# Designing a minibinder for a Kribbella esterase

An arginine stands out at one edge of this site, offering both a positive charge and a long stem to pack against. It belongs to a lysophospholipase L1-like esterase from Kribbella, where it borders a largely nonpolar helical surface. Our binder has 81 residues. Every structure and outcome here is computed, not measured.

Target sequence: MKHARILATAATAVALFVGTSVPAQADFGSGTLGNWQAMSHGIVGSWSTADVGVVGDSITTRCYRSLGTLVARQGETLAVNYWSGRPTAPTVDWILAQPRLPRVLVVQSGSNDIFDPRPVSAQVARLKARLPAGTILLWVDVQVSRTRYPAAVQLADQRNSMWVNNQLRENLPKAQIIPWSWWLASNPGRIGYYLQDGVHPWTVAGSGHGDGCAFWAVVMMTVVGPAIQ

Starting binder: MKYFYYIQKFFSQENPEEKLKVLEEIIDKESPRTAATIILLILALIKDKNADEVLKVLKNKKLSKEEKKEKVKKILKKSKS

Modelled complex:
Amino acid sequence: MKHARILATAATAVALFVGTSVPAQADFGSGTLGNWQAMSHGIVGSWSTADVGVVGDSITTRCYRSLGTLVARQGETLAVNYWSGRPTAPTVDWILAQPRLPRVLVVQSGSNDIFDPRPVSAQVARLKARLPAGTILLWVDVQVSRTRYPAAVQLADQRNSMWVNNQLRENLPKAQIIPWSWWLASNPGRIGYYLQDGVHPWTVAGSGHGDGCAFWAVVMMTVVGPAIQ
Amino acid sequence: MKYFYYIQKFFSQENPEEKLKVLEEIIDKESPRTAATIILLILALIKDKNADEVLKVLKNKKLSKEEKKEKVKKILKKSKS
């Protein structure tokens, strides 16, 4: 009976839809991920020939030129893929779609996983398992506490940042983690001095604040510099 | 972590002479390539206008460590005037 086959197929599809019929979208106190696909993105430099590659989100979008200055002063070349708002899973997808990668690969991702940190460990593991032998993987840890939101959201941002960072530490040796959050938190007032909104570095120095992108680039180079030598 | 150690040490000094001594220590104790990298990062943080001139000195294989220290001090004293 054609109706019985359609019904059995429909029941299987209904069970799958009931399996995907969502518990309320997870909200870990930081709100929900925005439409990152529509945000600023691009490629700078040549992935096939650069000494260092950085794949990152809005922090990389703002700051890659400052990093590029320091890399060039070392006599090396930088390639960048930036995509503002992008979480880690599609960041790893982008990396794994590249036919070639620089010998030193830096991932600046996790700030947009504060909305749902759960996938980060699996994505780090997936990337590690699929990188070419001899690729040096470095990963920038996360500091988010968005000052434009109420105190409860800022606390959730901090907790979720720590959750991302714990997953990085579970999957990567300390030497492969660029300790951005530690540099920011280890001295009173540094977060407010270098980050304009608790996430994004200032792109220039000004009254009462430093050049956050210059500071970010220095922190990056404390690990990247030895890796490319 | 030697990069963090030297950067933190530099910025913890209160006066210019003590800051210069940290740069001298870096030149003395580290390989030329490592010293150039650490001092580049310090100079980038303070936005020193003579950072490229300092790097040329530090990368010059014909200079002794003592010559490098003297030239770097002269260049950086110009930055402060």
């Amino acid at each position: 009976m054609k109706h019985a086959r359609i019904l059995a197929t429909a029941a299987t599809a209904v069970a799958l839809f009931v399996g995907t019929s969502v518990p309320a979208q997870a909200d870990f106190g930081s709100g929900t991920l925005g439409n990152w696909q529509a945000m600023s993105h691009g490629i700078v430099g040549s992935w096939s020939t650069a000494d260092v590659g950085v794949v990152g989100d809005s922090i990389t979008t703002r700051c890659y030129r400052s990093l590029g200055t320091l890399v060039a002063r070392q006599g090396e070349t930088l390639a960048v893929n930036y995509w503002s708002g992008r979480p880690t899973a599609p960041t790893v997808d982008w990396i794994l779609a590249q036919p070639r990668l620089p010998r030193v690969l830096v991932v600046q991702s996790g700030s947009n996983d504060i909305f749902d940190p759960r996938p980060v460990s699996a994505q780090v593991a997936r990337l590690k398992a699929r990188l070419p032998a001899g690729t040096i993987l470095l990963w920038v840890d996360v500091q988010v506490s968005r000052t434009r939101y109420p105190a409860a959201v800022q606390l959730a941002d901090q907790r979720n940042s720590m959750w991302v960072n714990n997953q990085l530490r579970e999957n990567l040796p300390k030497a492969q983690i660029i300790p951005w959050s530690w540099w920011l938190a280890s001295n009173p007032g540094r977060i407010g001095y270098y980050l304009q909104d608790g996430v994004h570095p200032w792109t220039v120095a000004g009254s009462g604040h430093g050049d956050g992108c210059a500071f970010w680039a220095v922190v990056m180079m404390t690990v990247v510099g030895p890796a490319i030598q | 972590m030697k990069y963090f150690y030297y950067i933190q040490k530099f910025f913890s000094q209160e006066n210019p002479e003590e800051k210069l001594k940290v740069l001298e220590e870096i030149i003395d104790k580290e390989s030329p390539r490592t010293a150039a990298t650490i001092i580049l990062l310090i100079l980038a943080l303070i936005k020193d206008k003579n950072a490229d001139e300092v790097l040329k000195v530090l990368k010059n294989k014909k200079l002794s460590k003592e010559e490098k220290k003297e030239k770097v001090k002269k260049i950086l004293k110009k930055s402060k005037s």

The binder's first helix lies against the target's W182, W183 and T222. Its third runs across Q74, V218 and M221, and its fourth meets that arginine, R73. Each variant is compared with the current lead, initially the starting binder.

## T34→V and A51→K

The binder's T34 has no steady target contact, and its A51 only grazes the target's R73. For this variant, predicted affinity declines sharply, and no reliable pose emerges. Lysine could repel R73, but the paired swaps leave the cause open.

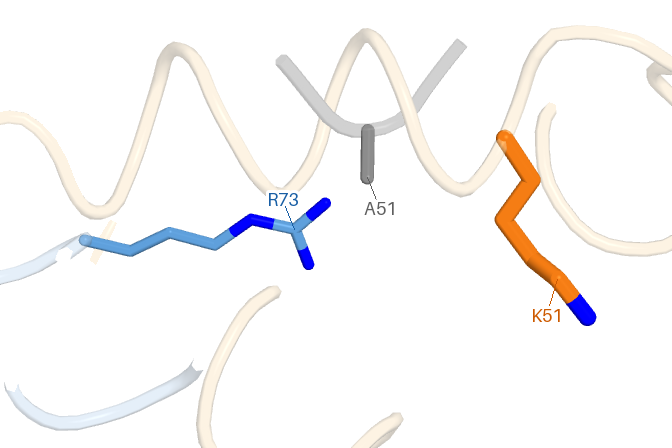
A51→K overlaid on the lead's pose near target R73, with the old side chain gray, the new one orange and target residues blue. In every panel, a dashed line is a polar contact in that particular model; only those that persist from model to model count as bonds in the text.

## A44→G

The binder is altered at A44, which brushes the target's L70 and V218. Its predicted grip loosens greatly, with no settled placement. Glycine removes a methyl group and favors helices less than alanine, and either could matter.

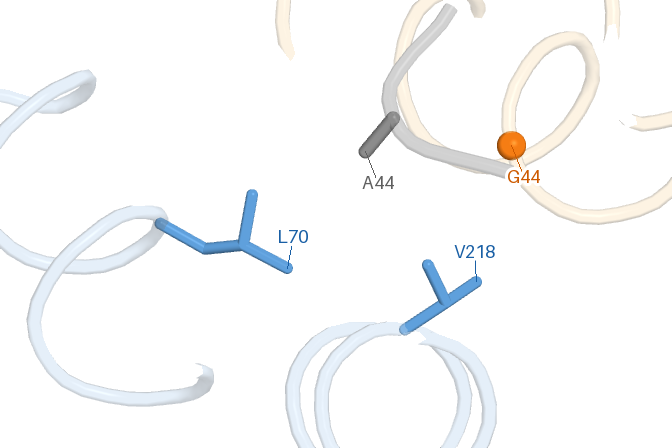
A44→G beside target L70 and V218.

## L40→K

The binder's L40 packs against the target's R73 and Q74. Per the model, lysine here probably impairs recognition severely. No dependable pose remains to inspect, but the swap trades a branched hydrocarbon for a positive charge beside arginine.

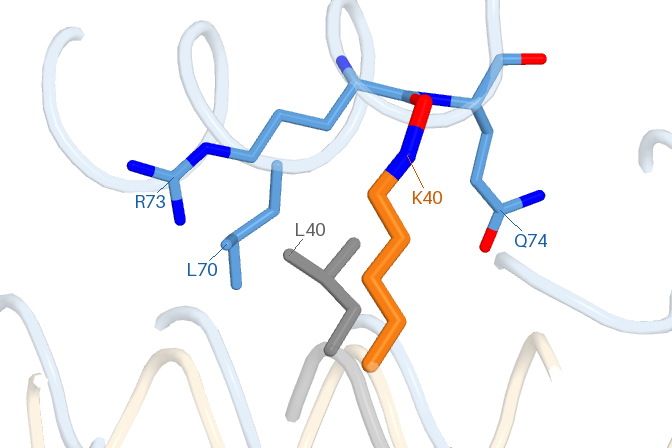
L40→K with target L70, R73 and Q74.

## R33→N and D52→W

In the binder, R33 rests on the target's Q229, while D52 forms a salt bridge with its R73. Once both are swapped, binding is expected to fall far below the current lead's, and the pose becomes uncertain. Tryptophan cannot keep the salt bridge, and asparagine has less reach than arginine, so either may contribute.

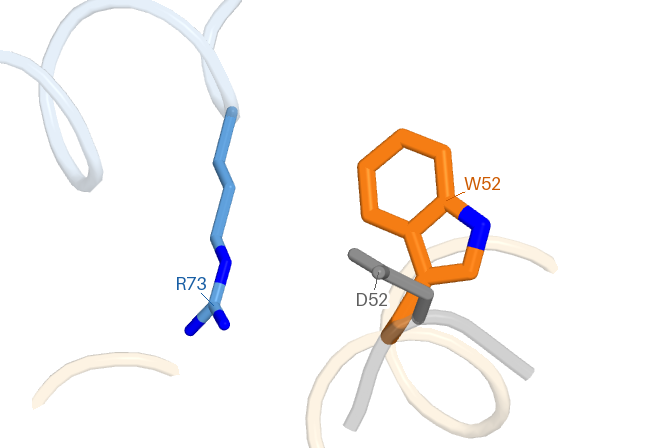
D52→W beside target R73.

## I7→R

The binder's I7 lies against the target's W183. The binding outlook for arginine here is likely strongly negative, with no convincing placement. A compact nonpolar side chain presumably covers this part of the ring better than a flexible, charged one.

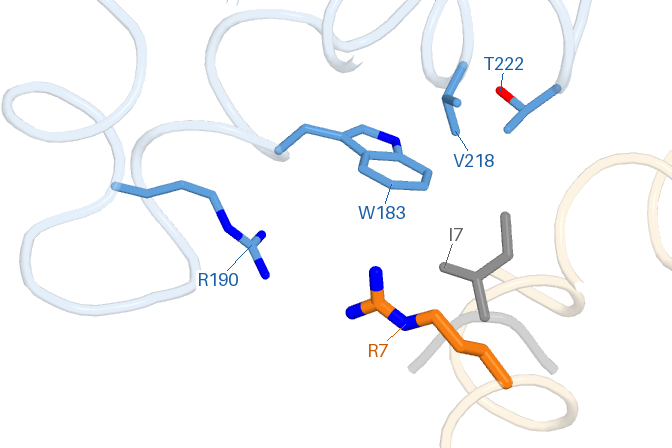
I7→R among target W183, R190, V218 and T222.

## Y3→N

The binder's Y3 packs on the target's T222 and P226. With asparagine, the binder is expected to bind much less tightly, and its position is unresolved. Aromatic rings pack well against proline, and a short amide probably cannot supply that surface.

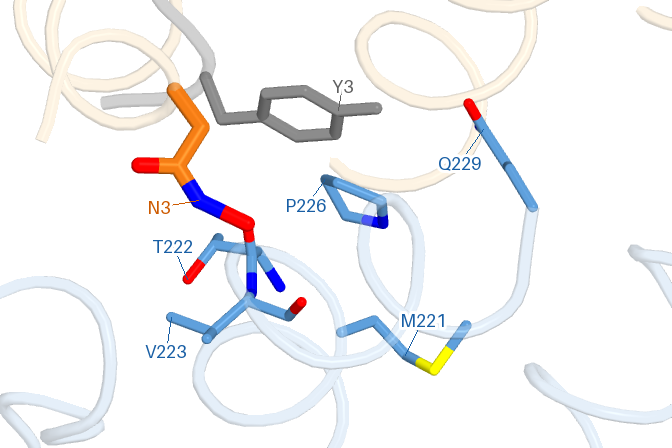
Y3→N near target T222, P226 and Q229.

## R33→L and A51→Y

These swaps replace the binder's R33, which leans on the target's Q229, and A51, at the fringe of its R73. For this variant, computed affinity drops steeply, leaving no trustworthy pose. Lost polar reach at 33 or added bulk at 51 could be responsible.

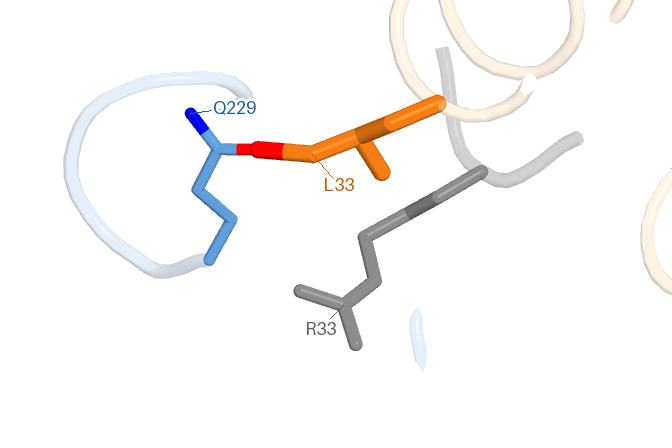
R33→L beside target Q229.

## L40→W

The binder's L40, against the target's R73 and Q74, now becomes tryptophan. The modelled grip is much weaker, and no clear arrangement appears. Since this swap adds no charge, it suggests that shape matters here too: the broad ring may not fit leucine's space.

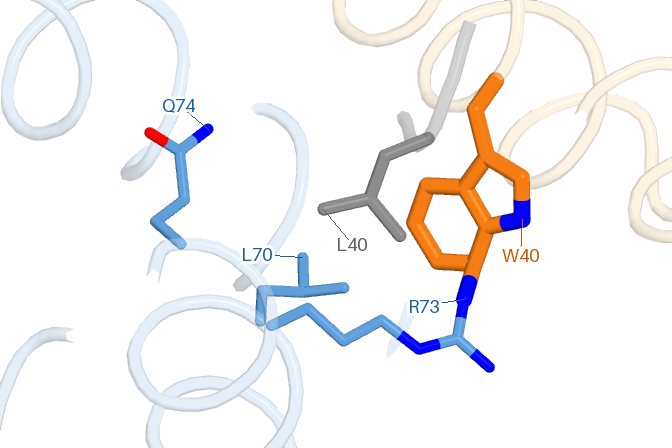
L40→W with target L70, R73 and Q74.

## L40→R

Here arginine replaces the same binder leucine beside the target's R73 and Q74. Per the model, recognition probably suffers heavily, again without a reliable pose. Lysine, tryptophan and arginine all reach farther than leucine, so a snug nonpolar fit could explain all three results.

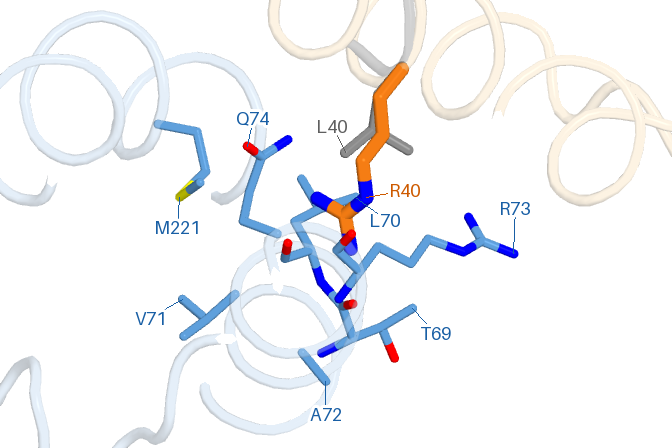
L40→R overlaid on the lead's pose near target L70, R73, Q74 and M221.

## F4→M and L41→G

The binder's F4 touches the target's P179, W182, W183 and T222, while its L41 covers V218, M221 and T222. With both swaps in place, binding is expected to decrease drastically, and the pose is undetermined. Glycine would leave a nonpolar patch bare, though this variant cannot separate that from methionine's effect.

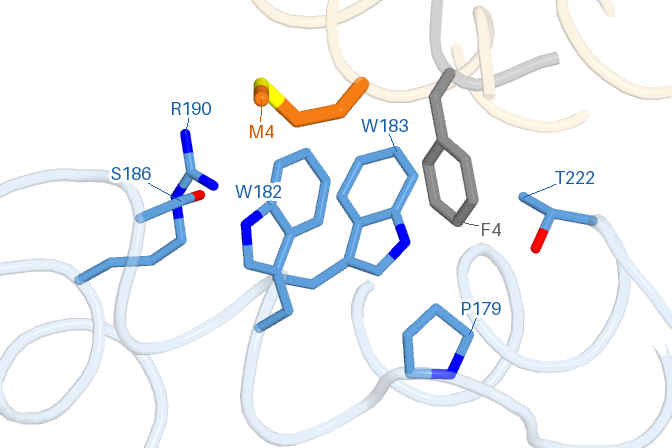
F4→M near target P179, W182, W183 and T222.

## Y3→M

Methionine replaces the binder's Y3, which sits on the target's T222 and P226. The outlook for binding is likely much worse, with no firm placement. Taken with asparagine's result, this suggests that nonpolar character alone is insufficient, and that tyrosine's flat ring or its hydroxyl matters.

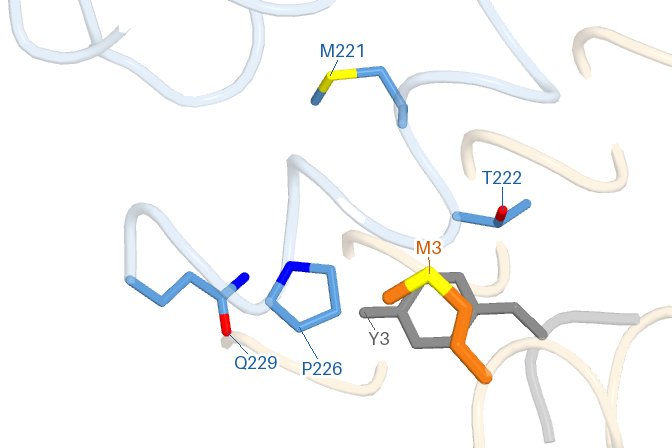
Y3→M near target M221, T222, P226 and Q229.

## K47→Y

From a loop, the binder's K47 forms a salt bridge with the target's D211. With tyrosine there, the binder is expected to bind far more weakly, and no credible pose is found. Losing the charge pair is a plausible cause, as is the ring's bulk.

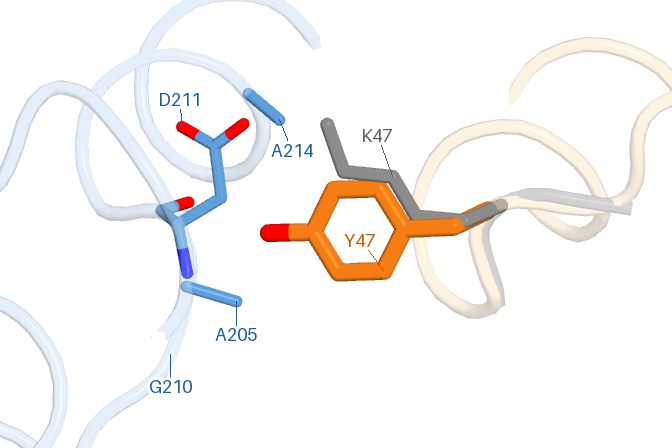
K47→Y overlaid on the lead's pose near target A205, G210, D211 and A214.

## A51→P

The binder's A51, in its fourth helix, makes only glancing contact with the target's R73. For the proline variant, predicted affinity improves, and it becomes the current lead.

P51 packs against R73. Proline often disrupts helices but can sit comfortably near their start. Its compact ring probably adds contact without the charge or bulk of the lysine and tyrosine tried here in paired swaps.

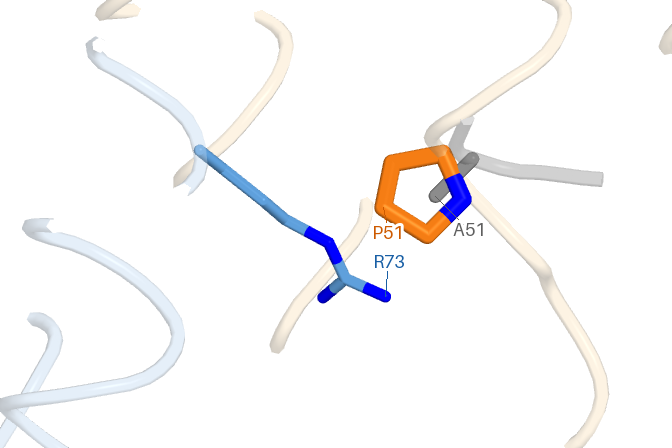
A51→P beside target R73.

## M1→N and A44→T

The binder is altered at M1, which has no consistent target contact, and A44, which skims the target's L70, A214 and V218. Its predicted grip tightens greatly, and both swaps join P51 in the current lead.

N1 hydrogen-bonds to the backbone of the target's T222, and T44 packs on L70 and V218. Threonine may fill space that alanine leaves open, consistent with glycine's poor showing. Both swaps gain contacts, so neither can take sole credit.

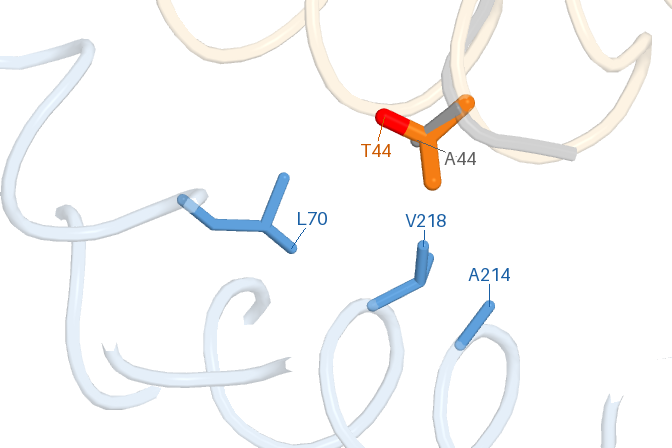
A44→T among target L70, A214 and V218.

## T37→Y

The binder's T37 packs on the target's Q74 and hydrogen-bonds to it. Per the model, tyrosine here probably impairs recognition badly, so T37 stays.

Y37 packs on Q74, M221 and G225 and hydrogen-bonds to the backbone of M221. However, the hydrogen bond to Q74 disappears. So do the binder's R33 salt bridge with E76, its L40 packing on Q74 and its L55 packing on R73. The large ring seems to gain local contact by displacing its neighbors, which is why a swap must be judged across the whole interface.

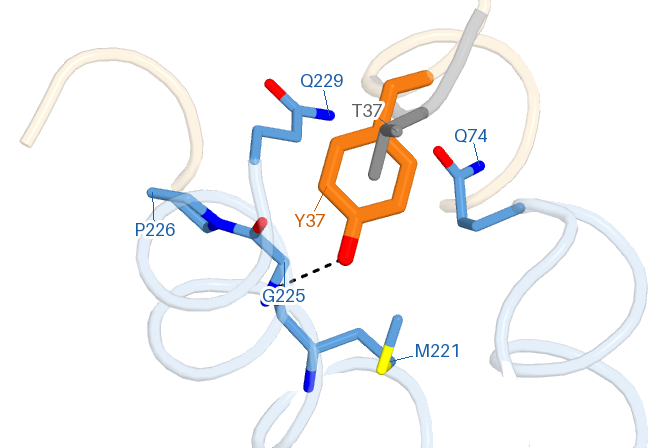
T37→Y with target Q74, M221, G225, P226 and Q229.

## F4→R

In the current lead, the binder's F4 packs on the target's W182 and W183. Once arginine takes its place, binding is expected to increase, and the swap is carried forward.

R4 packs on the same tryptophans, so the contacts alone do not explain the gain. A cation–π attraction between arginine and the rings is one possibility. Arginine fared very differently at position 7, also beside W183, so exact placement probably matters.

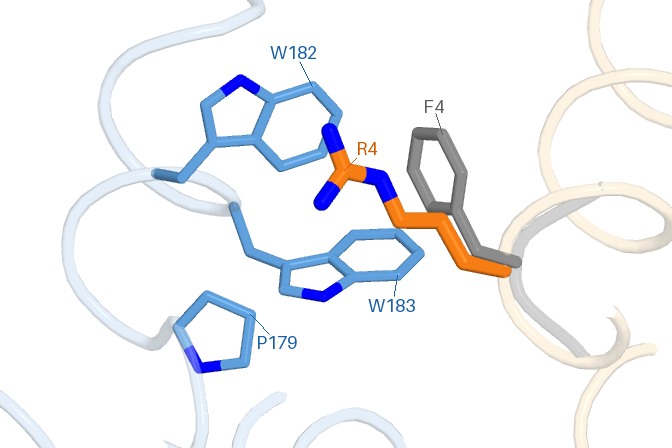
F4→R beside target P179, W182 and W183.

## L41→K

The binder's L41 nestles against the target's V218, M221 and T222. The binding outlook for lysine is likely very poor, and the binder has no well-defined pose. Burying a charge on this patch would be costly. Like the earlier glycine, lysine takes away leucine's branched nonpolar surface.

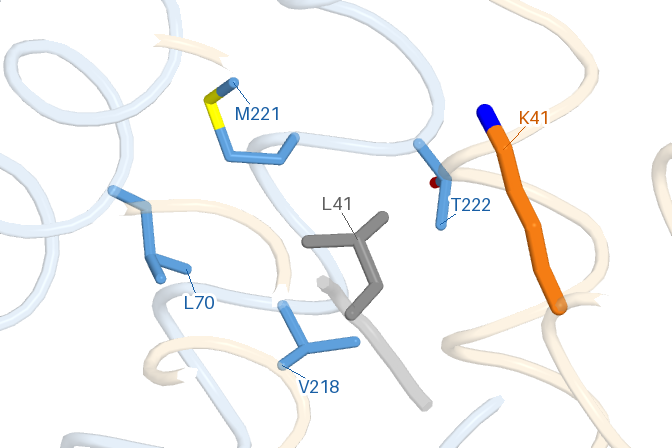
L41→K overlaid on the lead's pose near target L70, V218, M221 and T222.

## T34→A

The binder's T34 now lightly touches the target's Q229. With alanine, the binder is expected to bind about as tightly, and the current lead keeps T34. A34 makes the same faint contact, suggesting a peripheral position. That hints, without proving it, that A51→K was the more harmful partner of T34→V.

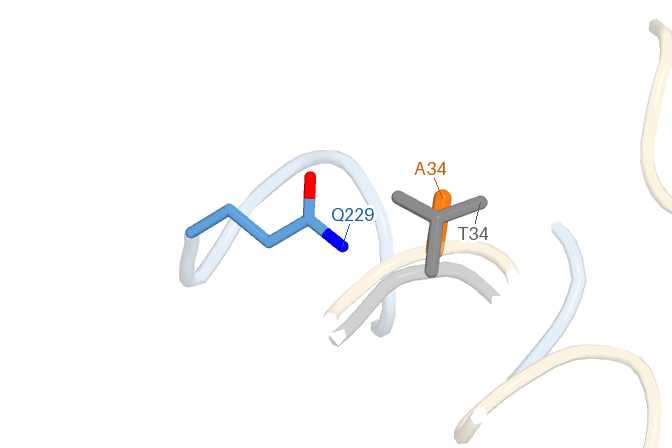
T34→A beside target Q229.

## The resulting design

The best design carries M1→N, F4→R, A44→T and A51→P. It is predicted to bind far better than the starting binder, with a confidently modelled interface.

Final binder: NKYRYYIQKFFSQENPEEKLKVLEEIIDKESPRTAATIILLILTLIKDKNPDEVLKVLKNKKLSKEEKKEKVKKILKKSKS

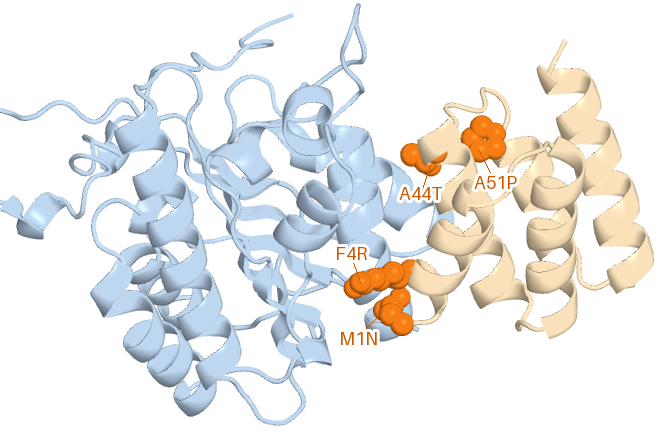
The whole final complex, with the target pale blue, the binder pale orange and side chains that differ from the start as orange spheres.

## What this target wants

The predictions favor close nonpolar packing along the binder's third helix. L41 covers the target's V218, M221 and T222, and L40 ends up against L70 and R73. L45, never varied, meets F215 and V218. Small side chains complete the fit: threonine at 37 bonds to Q74, and threonine at 44 packs on V218.

In the binder's first helix, the predictions favor tyrosine at 3, which packs on the target's T222 and P226 and hydrogen-bonds to Q229. They also favor arginine at 4 against the tryptophans and isoleucine at 7 against W183. Nearby, N1 bonds to the T222 backbone, though its benefit is shown only together with T44.

Around the target's R73, they favor compact proline at binder position 51, alongside D52's salt bridge, L55's packing and K59's backbone hydrogen bond. The binder's R33 pairs with E76, although neither R33 nor D52 was swapped alone. Lysine is preferred to tyrosine at 47, even though its salt bridge is absent from the final model.

The predictions argue against positive charge at binder positions 7, 40 and 41, large rings at 37 and 40, glycine at 44, and giving up the tyrosine at 3.